# Designing a minibinder against a spider SGNH hydrolase-type esterase

A binder at this site has to cover exposed aromatic and aliphatic side chains while accommodating the charged residues and backbone groups around them. Burying nonpolar surface pays, but burying a polar group without a partner costs. The target is an SGNH hydrolase-type esterase domain-containing protein from *Parasteatoda tepidariorum*, and the binder is a 64-residue minibinder with two helices joined by a loop. All structures and binding effects described here are computed, and none is measured.

Target sequence: MKALVIGDSMIKYLKPHLPDVILGHNVQLESFPGFQIKGLMEKIKEFSEFGVIVLHIGSNDCFVDAKTNITEYEKLLQEILLKNPGCEIFITRILTRLPSQYLDVKQRLSECIRLRQWNKNVKALNEMLDILSTNSPNLHFCSSPKINWNRYLALDGVHFSRFGNDAFGQYLTFILSDYFAWVTKSKTDSLR

Starting binder: MRRRAGDDDDERARRSRDFKPLFRLNEGDFDRLMESGAPNPEAFIALILRRVDDYFDRAARRRR

Predicted starting complex, target first:
């Protein structure tokens, strides 16, 4: 089967950290810098015949509350399943942000105030995505509640550092390896 | 004799449902590995493969 890893600029630099073949299955990486959930819902219409889709999207949407964003996320999920019937979907946790270290003191104060609500919206959306995934067999919320991903962010407080890209690439490799191993063994077991 | 499309969808849903607890277990171990600061992707993939094998071996024994 083939897998798609798709998202915004957060995954832009993952290619050297994510193998294009994992356990004999092809892996495709598609990054769309600046995209919001709604934009990805339109773009995903171009991608079909994937058995696995890993999503990393929503970090550009959290100026709006989680109730609005979950509705847009559900539309994205419906479109994926329309174009890729029987697809397994892995929803990766949306990361909170830190104030940019490039801002002066006055700018950082304003950013801290804005980010408090932004990060509250991120956490609320992640909780709703987790619940949604629990209620659907083919949806899997990829949390990492014990990893502080904020420690792997670049000085802009938004994107991964070089070390962060390596760590996230390893995490995505884990997700795909886990599912591909399951699928391979599941087929062998049904033959026995 | 042909299997109905609904039967294949039901089997897929059951396999996905059975995957969820294993995925959560393996994700917990990934978190612990990253916290140790010394990740070895090859060793971790081998652990995943063993756990998948163990799951299906236990499932086969339960069907007897």
């Amino acid at each position: 089967m083939k897998a798609l890893v798709i998202g915004d600029s957060m995954i832009k630099y993952l290619k050297p950290h994510l193998p294009d073949v994992i356990l004999g299955h092809n892996v495709q990486l598609e990054s769309f810098p600046g995209f919001q959930i709604k934009g990805l819902m339109e773009k995903i219409k171009e991608f079909s015949e994937f058995g696995v889709i890993v999503l990393h999207i929503g970090s550009n949407d959290c100026f709006v509350d989680a109730k609005t964003n979950i509705t847009e996320y559900e539309k994205l999920l419906q479109e994926i399943l329309l174009k890729n019937p029987g697809c397994e979907i892995f929803i990766t946790r949306i990361l909170t942000r830190l104030p940019s270290q490039y801002l002066d003191v006055k700018q950082r104060l304003s950013e801290c105030i804005r980010l408090r609500q932004w990060n509250k919206n991120v956490k609320a959306l992640n909780e709703m995505l987790d619940i949604l995934s629990t209620n659907s067999p083919n949806l899997h919320f990829c949390s990492s509640p014990k990893i502080n991903w904020n420690r792997y962010l670049a000085l802009d407080g938004v994107h991964f550092s070089r070390f962060g890209n390596d760590a996230f690439g390893q995490y995505l490799t884990f997700i795909l390896s886990d599912y591909f191993a399951w699928v391979t063994k599941s087929k062998t077991d049904s033959l026995r | 004799m042909r299997r109905r499309a609904g039967d294949d969808d039901d089997e897929r849903a059951r396999r996905s449902r059975d995957f969820k607890p294993l995925f959560r277990l393996n994700e917990g171990d990934f978190d612990r590995l990253m916290e140790s600061g010394a990740p070895n992707p090859e060793a971790f993939i081998a652990l995943i493969l063993r756990r998948v094998d163990d799951y299906f071996d236990r499932a086969a024994r339960r069907r007897r």

Each variant is made from, and compared with, the best design so far, called the parent. Residues named below with numbers up to 64 belong to the binder, and those with higher numbers to the target.

## 1. Ser16 to Arg, Asp31 to Glu, Phe56 to Arg

In the first helix, Ser16 hydrogen-bonds to the target's Glu88 and touches Pro137, while Asp31 rests against Lys146. Phe56, in the second helix, lies on Trp182, Lys185, Ser186 and Asp189.

The variant is far less likely to bind, by the model, and the starting design stays the parent. No reliable complex emerges. Arginine may be too long for the serine's place or a poor substitute for the ring at 56.

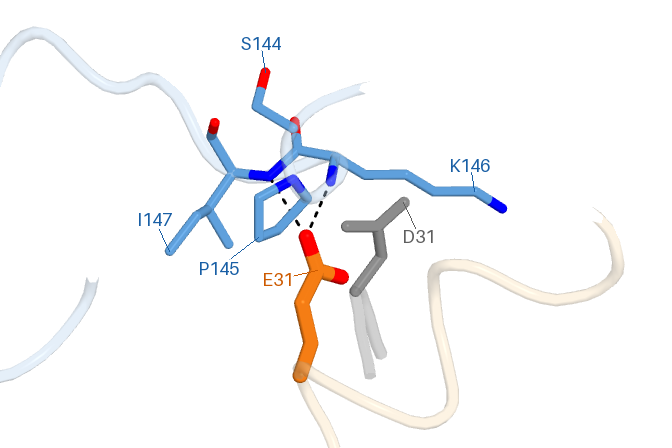
Asp31 to Glu beside target Ser144, Pro145, Lys146 and Ile147, with the old side chain gray, the new one orange and the target's residues blue. Each close-up shows one of several predicted models, with close polar atoms joined by dashes; the discussion ignores those that don't recur across predictions.

## 2. Phe19 to Trp, Leu22 to Arg, Phe44 to Lys

Phe19 sits among the target's Phe90, His140, Asp178, Tyr179 and Trp182. Leu22 also touches Trp182, and Phe44 reaches Phe174 from the second helix.

The result is a large predicted loss, and the mutations are dropped. The model cannot place the binder with confidence. Two nonpolar contacts become charged while an enclosed ring grows, and any of these changes could be responsible.

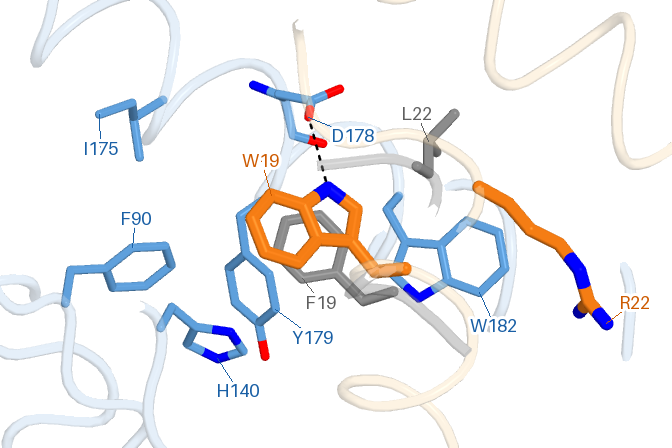
Phe19 to Trp and Leu22 to Arg near target Phe90, His140, Tyr179 and Trp182.

## 3. Asn26 to His, Asp31 to Glu

Asn26 lies against the target's Phe174 and hydrogen-bonds to Asp178. Asp31 contacts Lys146.

Predicted binding is essentially unchanged, so the parent stays. His26 reproduces the asparagine's contacts. The longer Glu31 reaches Ser144 and Ile147 and hydrogen-bonds to the Lys146 backbone, but Lys20 loses its hydrogen bond to His140. Glu31 appears tolerable, which points to the arginines as the trouble in variant 1.

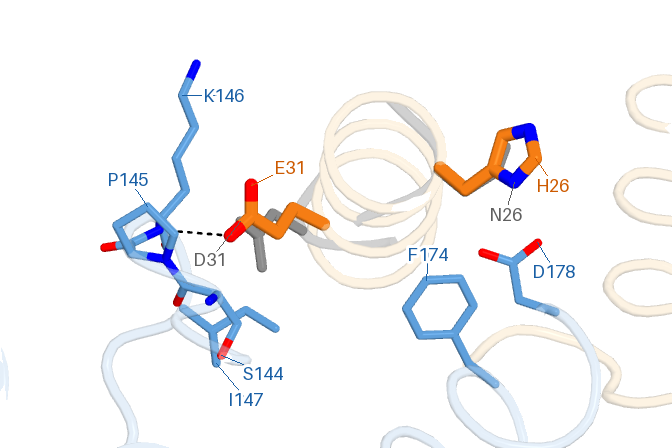
Asp31 to Glu and Asn26 to His with target Ser144, Lys146, Ile147, Phe174 and Asp178.

## 4. Phe44 to Glu, Tyr55 to Trp

Both positions are in the second helix, where Phe44 meets the target's Phe174 and Tyr55 meets Trp182.

The pair is computed to be strongly unfavorable and is discarded. With no trustworthy pose, the cause is uncertain. As in variant 2, a charge replaces Phe44, probably a poor neighbor for Phe174, although the larger ring at 55 could also interfere.

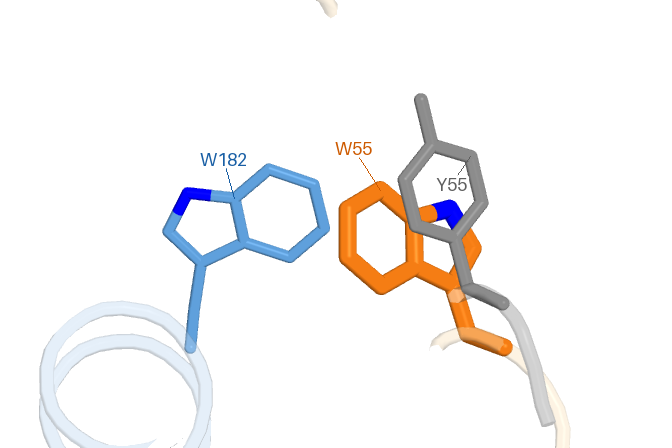
Tyr55 to Trp, overlaid on the parent's pose, beside target Trp182.

## 5. Lys20 to Tyr, Phe30 to Leu, Val52 to Phe

Lys20 hydrogen-bonds to His140 and to the target backbone at Ser133, Ser136 and Leu139. Phe30 covers Gln170, Tyr171 and Phe174, and Val52 fits against Ala181, Trp182 and Lys185.

These mutations are predicted to destabilize the complex severely, and none is kept. The binder's placement becomes uncertain. Tyrosine cannot serve several backbone carbonyls as a lysine ammonium group can, though the smaller residue at 30 and the bulkier one at 52 are also suspects.

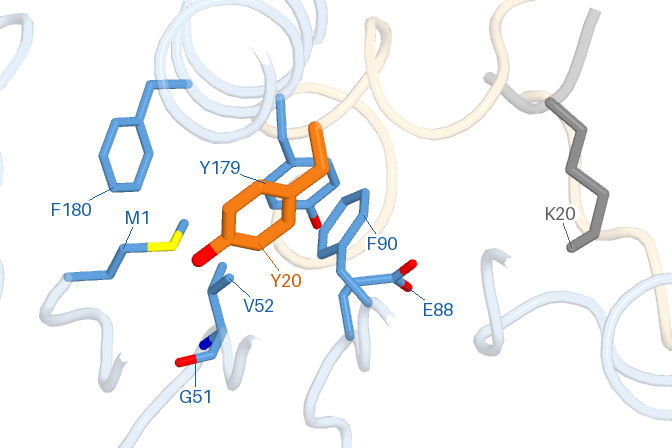
Lys20 to Tyr, overlaid on the parent's pose, with target residues including Glu88, Phe90 and Tyr179.

## 6. Lys20 to Ile, Phe30 to Asn, Phe56 to Glu

Lys20 ties into the target backbone around Ser136, Phe30 lies over Tyr171 and Phe174, and Phe56 rests on Trp182 near Asp189.

By the model, binding becomes much less likely, and the parent is retained. No dependable structure shows why. Isoleucine has no side-chain hydrogen-bond donor, two aromatic contacts are removed, and Glu56 may repel Asp189.

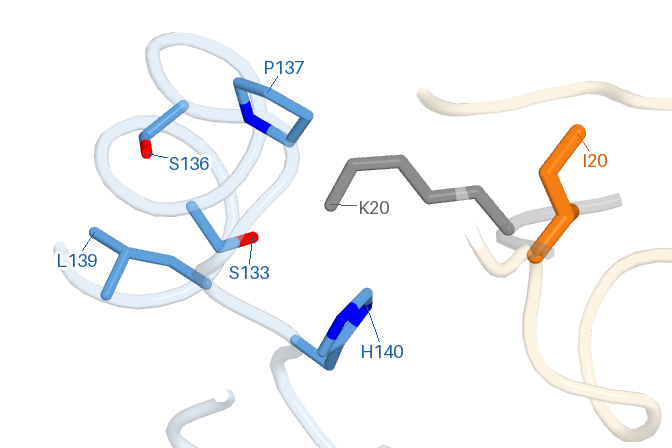
Lys20 to Ile with target Ser133, Ser136, Pro137, Leu139 and His140.

## 7. Phe19 to Leu, Glu35 to Asp

Phe19 fills the space bounded by the target's Phe90, His140, Asp178, Tyr179 and Trp182. Glu35 only grazes Lys146.

This variant is a predicted loss and is set aside. Leu19 keeps His140 and Trp182 but no longer reaches the others, and the Lys20 hydrogen bond to His140 disappears. Asp35 remains peripheral, brushing Ile147, so an underfilled pocket at 19 is the likelier cause.

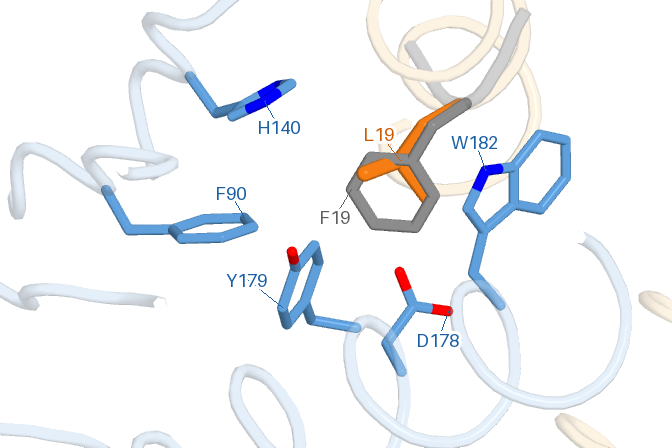
Phe19 to Leu among target Phe90, His140, Asp178, Tyr179 and Trp182.

## 8. Arg15 to Leu, Asp18 to Glu, Phe56 to Asn

All three residues touch the target's Trp182: Arg15 through a backbone hydrogen bond, Asp18 and Phe56 through packing.

The combination is computed to be highly unfavorable and goes no further. It yields no convincing complex. Positive, negative and now neutral polar residues at 56 have all accompanied large losses, which suggests that the ring matters, although it is never changed alone.

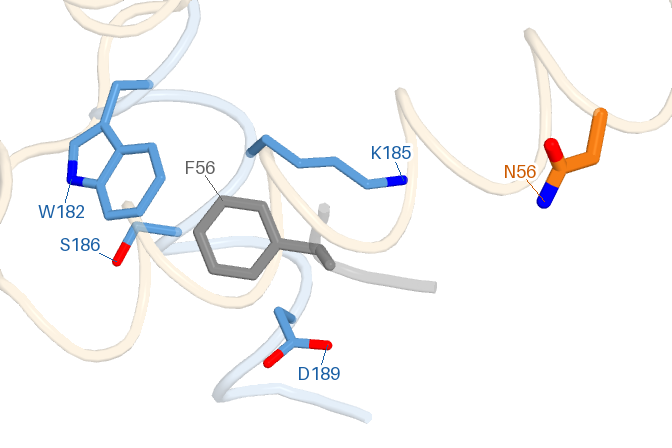
Phe56 to Asn, overlaid on the parent's pose, with target Trp182, Lys185, Ser186 and Asp189.

## 9. Arg12 to Asn, Asn26 to Leu

Arg12 touches the target's Gly86. Asn26 contacts Phe174 and donates a hydrogen bond to Asp178.

The model sees neither gain nor loss, and the parent stands. Asn12 makes no lasting contact, while Leu26 packs against both of the asparagine's partners without the hydrogen bond. That bond seems dispensable, perhaps because nonpolar packing compensates.

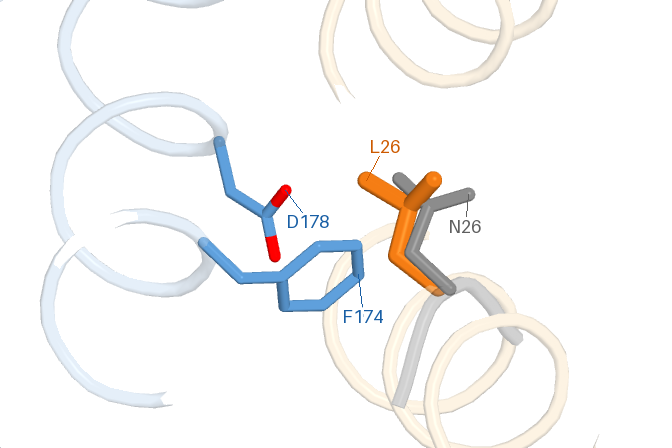
Asn26 to Leu beside target Phe174 and Asp178.

## 10. Phe23 to Arg, Ile48 to Phe

Phe23 occupies a nonpolar patch formed by the target's Phe90, Cys142, Phe174 and Ile175. Ile48 lies against Phe174 and Asp178.

The mutations are predicted to destabilize the complex and are not carried forward. Arg23 hydrogen-bonds to the Phe141 backbone but gives up the packing. Phe48 shifts toward Ala181 and Trp182, and Val52 loses Ala181. A charge in the nonpolar patch is a plausible cause, as is crowding by the new ring.

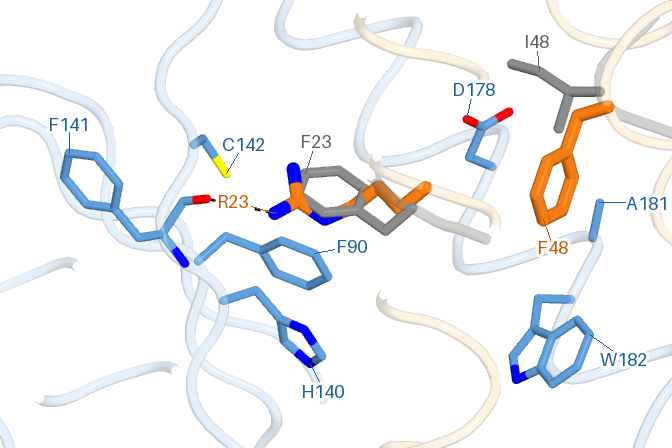
Phe23 to Arg and Ile48 to Phe with target Phe90, Phe141, Cys142, Ala181 and Trp182.

## 11. Asn26 to Leu, Pro39 to Leu

Asn26 sits by the target's Phe174 and Asp178. Pro39, in the binder's loop, makes only glancing contact with Gln170.

A predicted gain makes this variant the new parent. Leu26 rests on Asp178, and Leu39 reaches Phe174 as Ile48 moves from that ring to Ser177. Since Leu26 brought no gain in variant 9, the loop leucine may be the more useful change, though the two could act together.

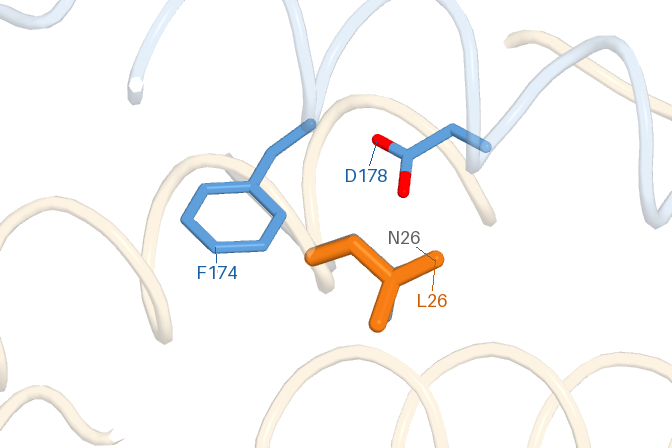
Asn26 to Leu with target Phe174 and Asp178.

## 12. Arg15 to Leu, Ser16 to Lys

In this parent, Arg15 lies against the target's Ser186. Ser16 hydrogen-bonds to Glu88 and touches Pro137.

The variant is far less likely to bind, by the model, and both mutations are rejected. No pose is well supported. Lysine might seem a good partner for Glu88, but like arginine it may not fit here. Leu15 also appeared in variant 8, so it could equally be at fault.

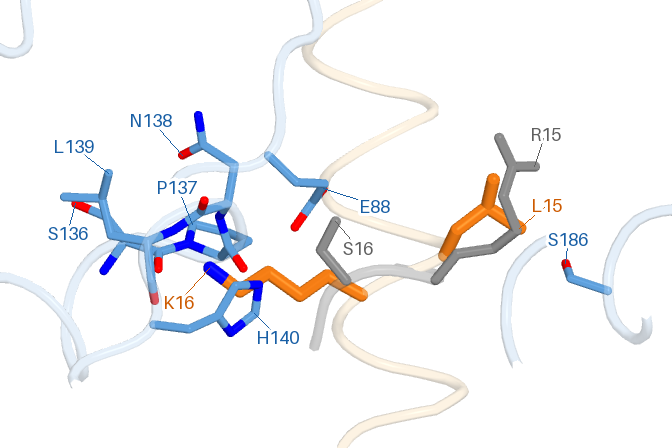
Ser16 to Lys and Arg15 to Leu, overlaid on the parent's pose, with target Glu88, Pro137 and Ser186.

## 13. Phe23 to Val, Asp31 to Glu

Phe23 now contacts the target's Cys142, Ile175 and Asp178. Asp31 hydrogen-bonds to Ser144 and touches Lys146 and Ile147.

Together the mutations are predicted to stabilize the complex, and the variant becomes the parent. Glu31 trades the Ser144 hydrogen bond for one to the Lys146 backbone. Val23 hardly reaches the target, but Leu26 picks up Ile175 and Glu27 picks up Cys142, perhaps compensating. The contacts do not clearly explain the gain, since Glu31 makes the same ones in the neutral variant 3.

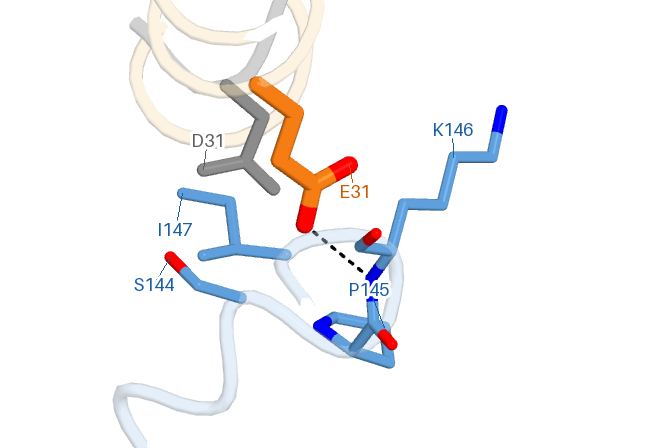
Asp31 to Glu with target Ser144, Pro145, Lys146 and Ile147.

## 14. Val23 to Phe, Met34 to Leu, Ala59 to Leu

Val23 skims the target's Ile175 and Asp178, and Met34 touches Tyr152. Ala59, in the second helix, has no persistent contact.

The set is computed to be favorable and gives the next parent. The restored Phe23 covers Cys142, Phe174 and Ile175, Leu34 settles on Ile147 and Ala167, and Leu59 just brushes Trp182. Arg15 regains its backbone hydrogen bond to Trp182, and Lys20 its bond to His140. Fuller nonpolar packing probably helps, but no mutation can be credited individually.

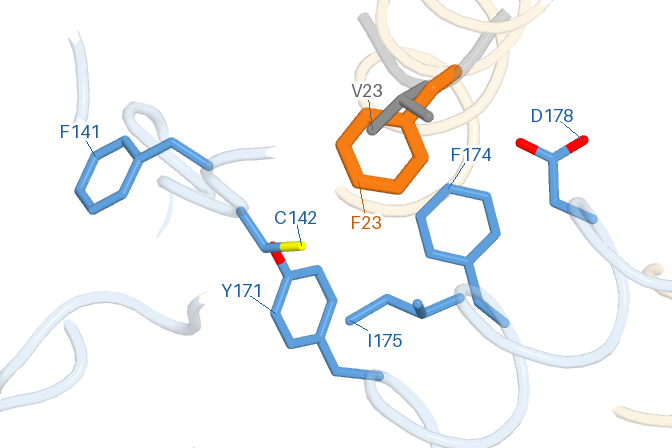
Val23 to Phe among target Cys142, Tyr171, Phe174 and Ile175.

## 15. Glu11 to Leu, Ser16 to Arg, Phe56 to Arg

Glu11 lies at the fringe, near the target's Ser190. Ser16 still hydrogen-bonds to Glu88, and Phe56 still covers Trp182, Lys185, Ser186 and Asp189.

The predicted loss is large, so the parent is kept. The model finds no credible arrangement. Variant 1 shares both arginines, suggesting that at least one is poorly tolerated even after gains elsewhere.

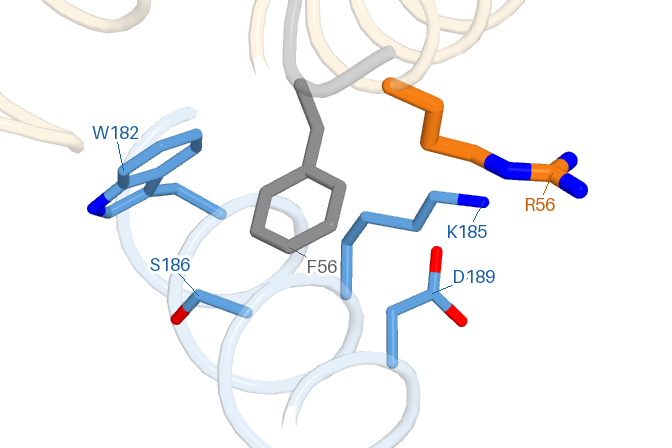
Phe56 to Arg, overlaid on the parent's pose, with target Trp182, Lys185, Ser186 and Asp189.

## What the target wants

Variant 14 is the best design, with a confidently modelled interface, and is far more likely to bind than the start, by the model. It carries Asn26 to Leu, Asp31 to Glu, Met34 to Leu, Pro39 to Leu and Ala59 to Leu.

Final binder: MRRRAGDDDDERARRSRDFKPLFRLLEGDFERLLESGALNPEAFIALILRRVDDYFDRLARRRR

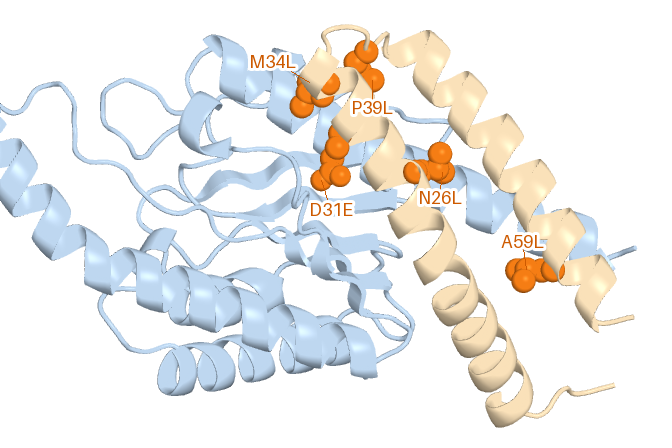
The final complex, with the target pale blue, the binder pale orange and the side chains that differ from the start as orange spheres.

The predictions favor nonpolar coverage of the target helix bearing Phe174 and Trp182. Binder Phe19 fills the pocket by Phe90 and Tyr179, Phe30 and Phe44 meet Phe174, and Leu22, Val52, Tyr55 and Phe56 surround Trp182. Position 23 accepts phenylalanine or valine, and 26 accepts asparagine, histidine or leucine. Leucines at 34 and 39 accompany predicted gains at the edge of this surface.

The favored polar contacts are a small Ser16 facing Glu88, Lys20 donating to the backbone around Ser136, Glu27 bonding to Tyr171, Glu31 reaching the Lys146 backbone, and Asp53 pairing with Lys185.

Because the mutations come in groups, the cautions are inferences. The predictions argue against long basic residues at 16, leucine at 15 or 19, replacing Lys20 or Phe30, charges at 23 or 44, and polar substitutes for Phe56.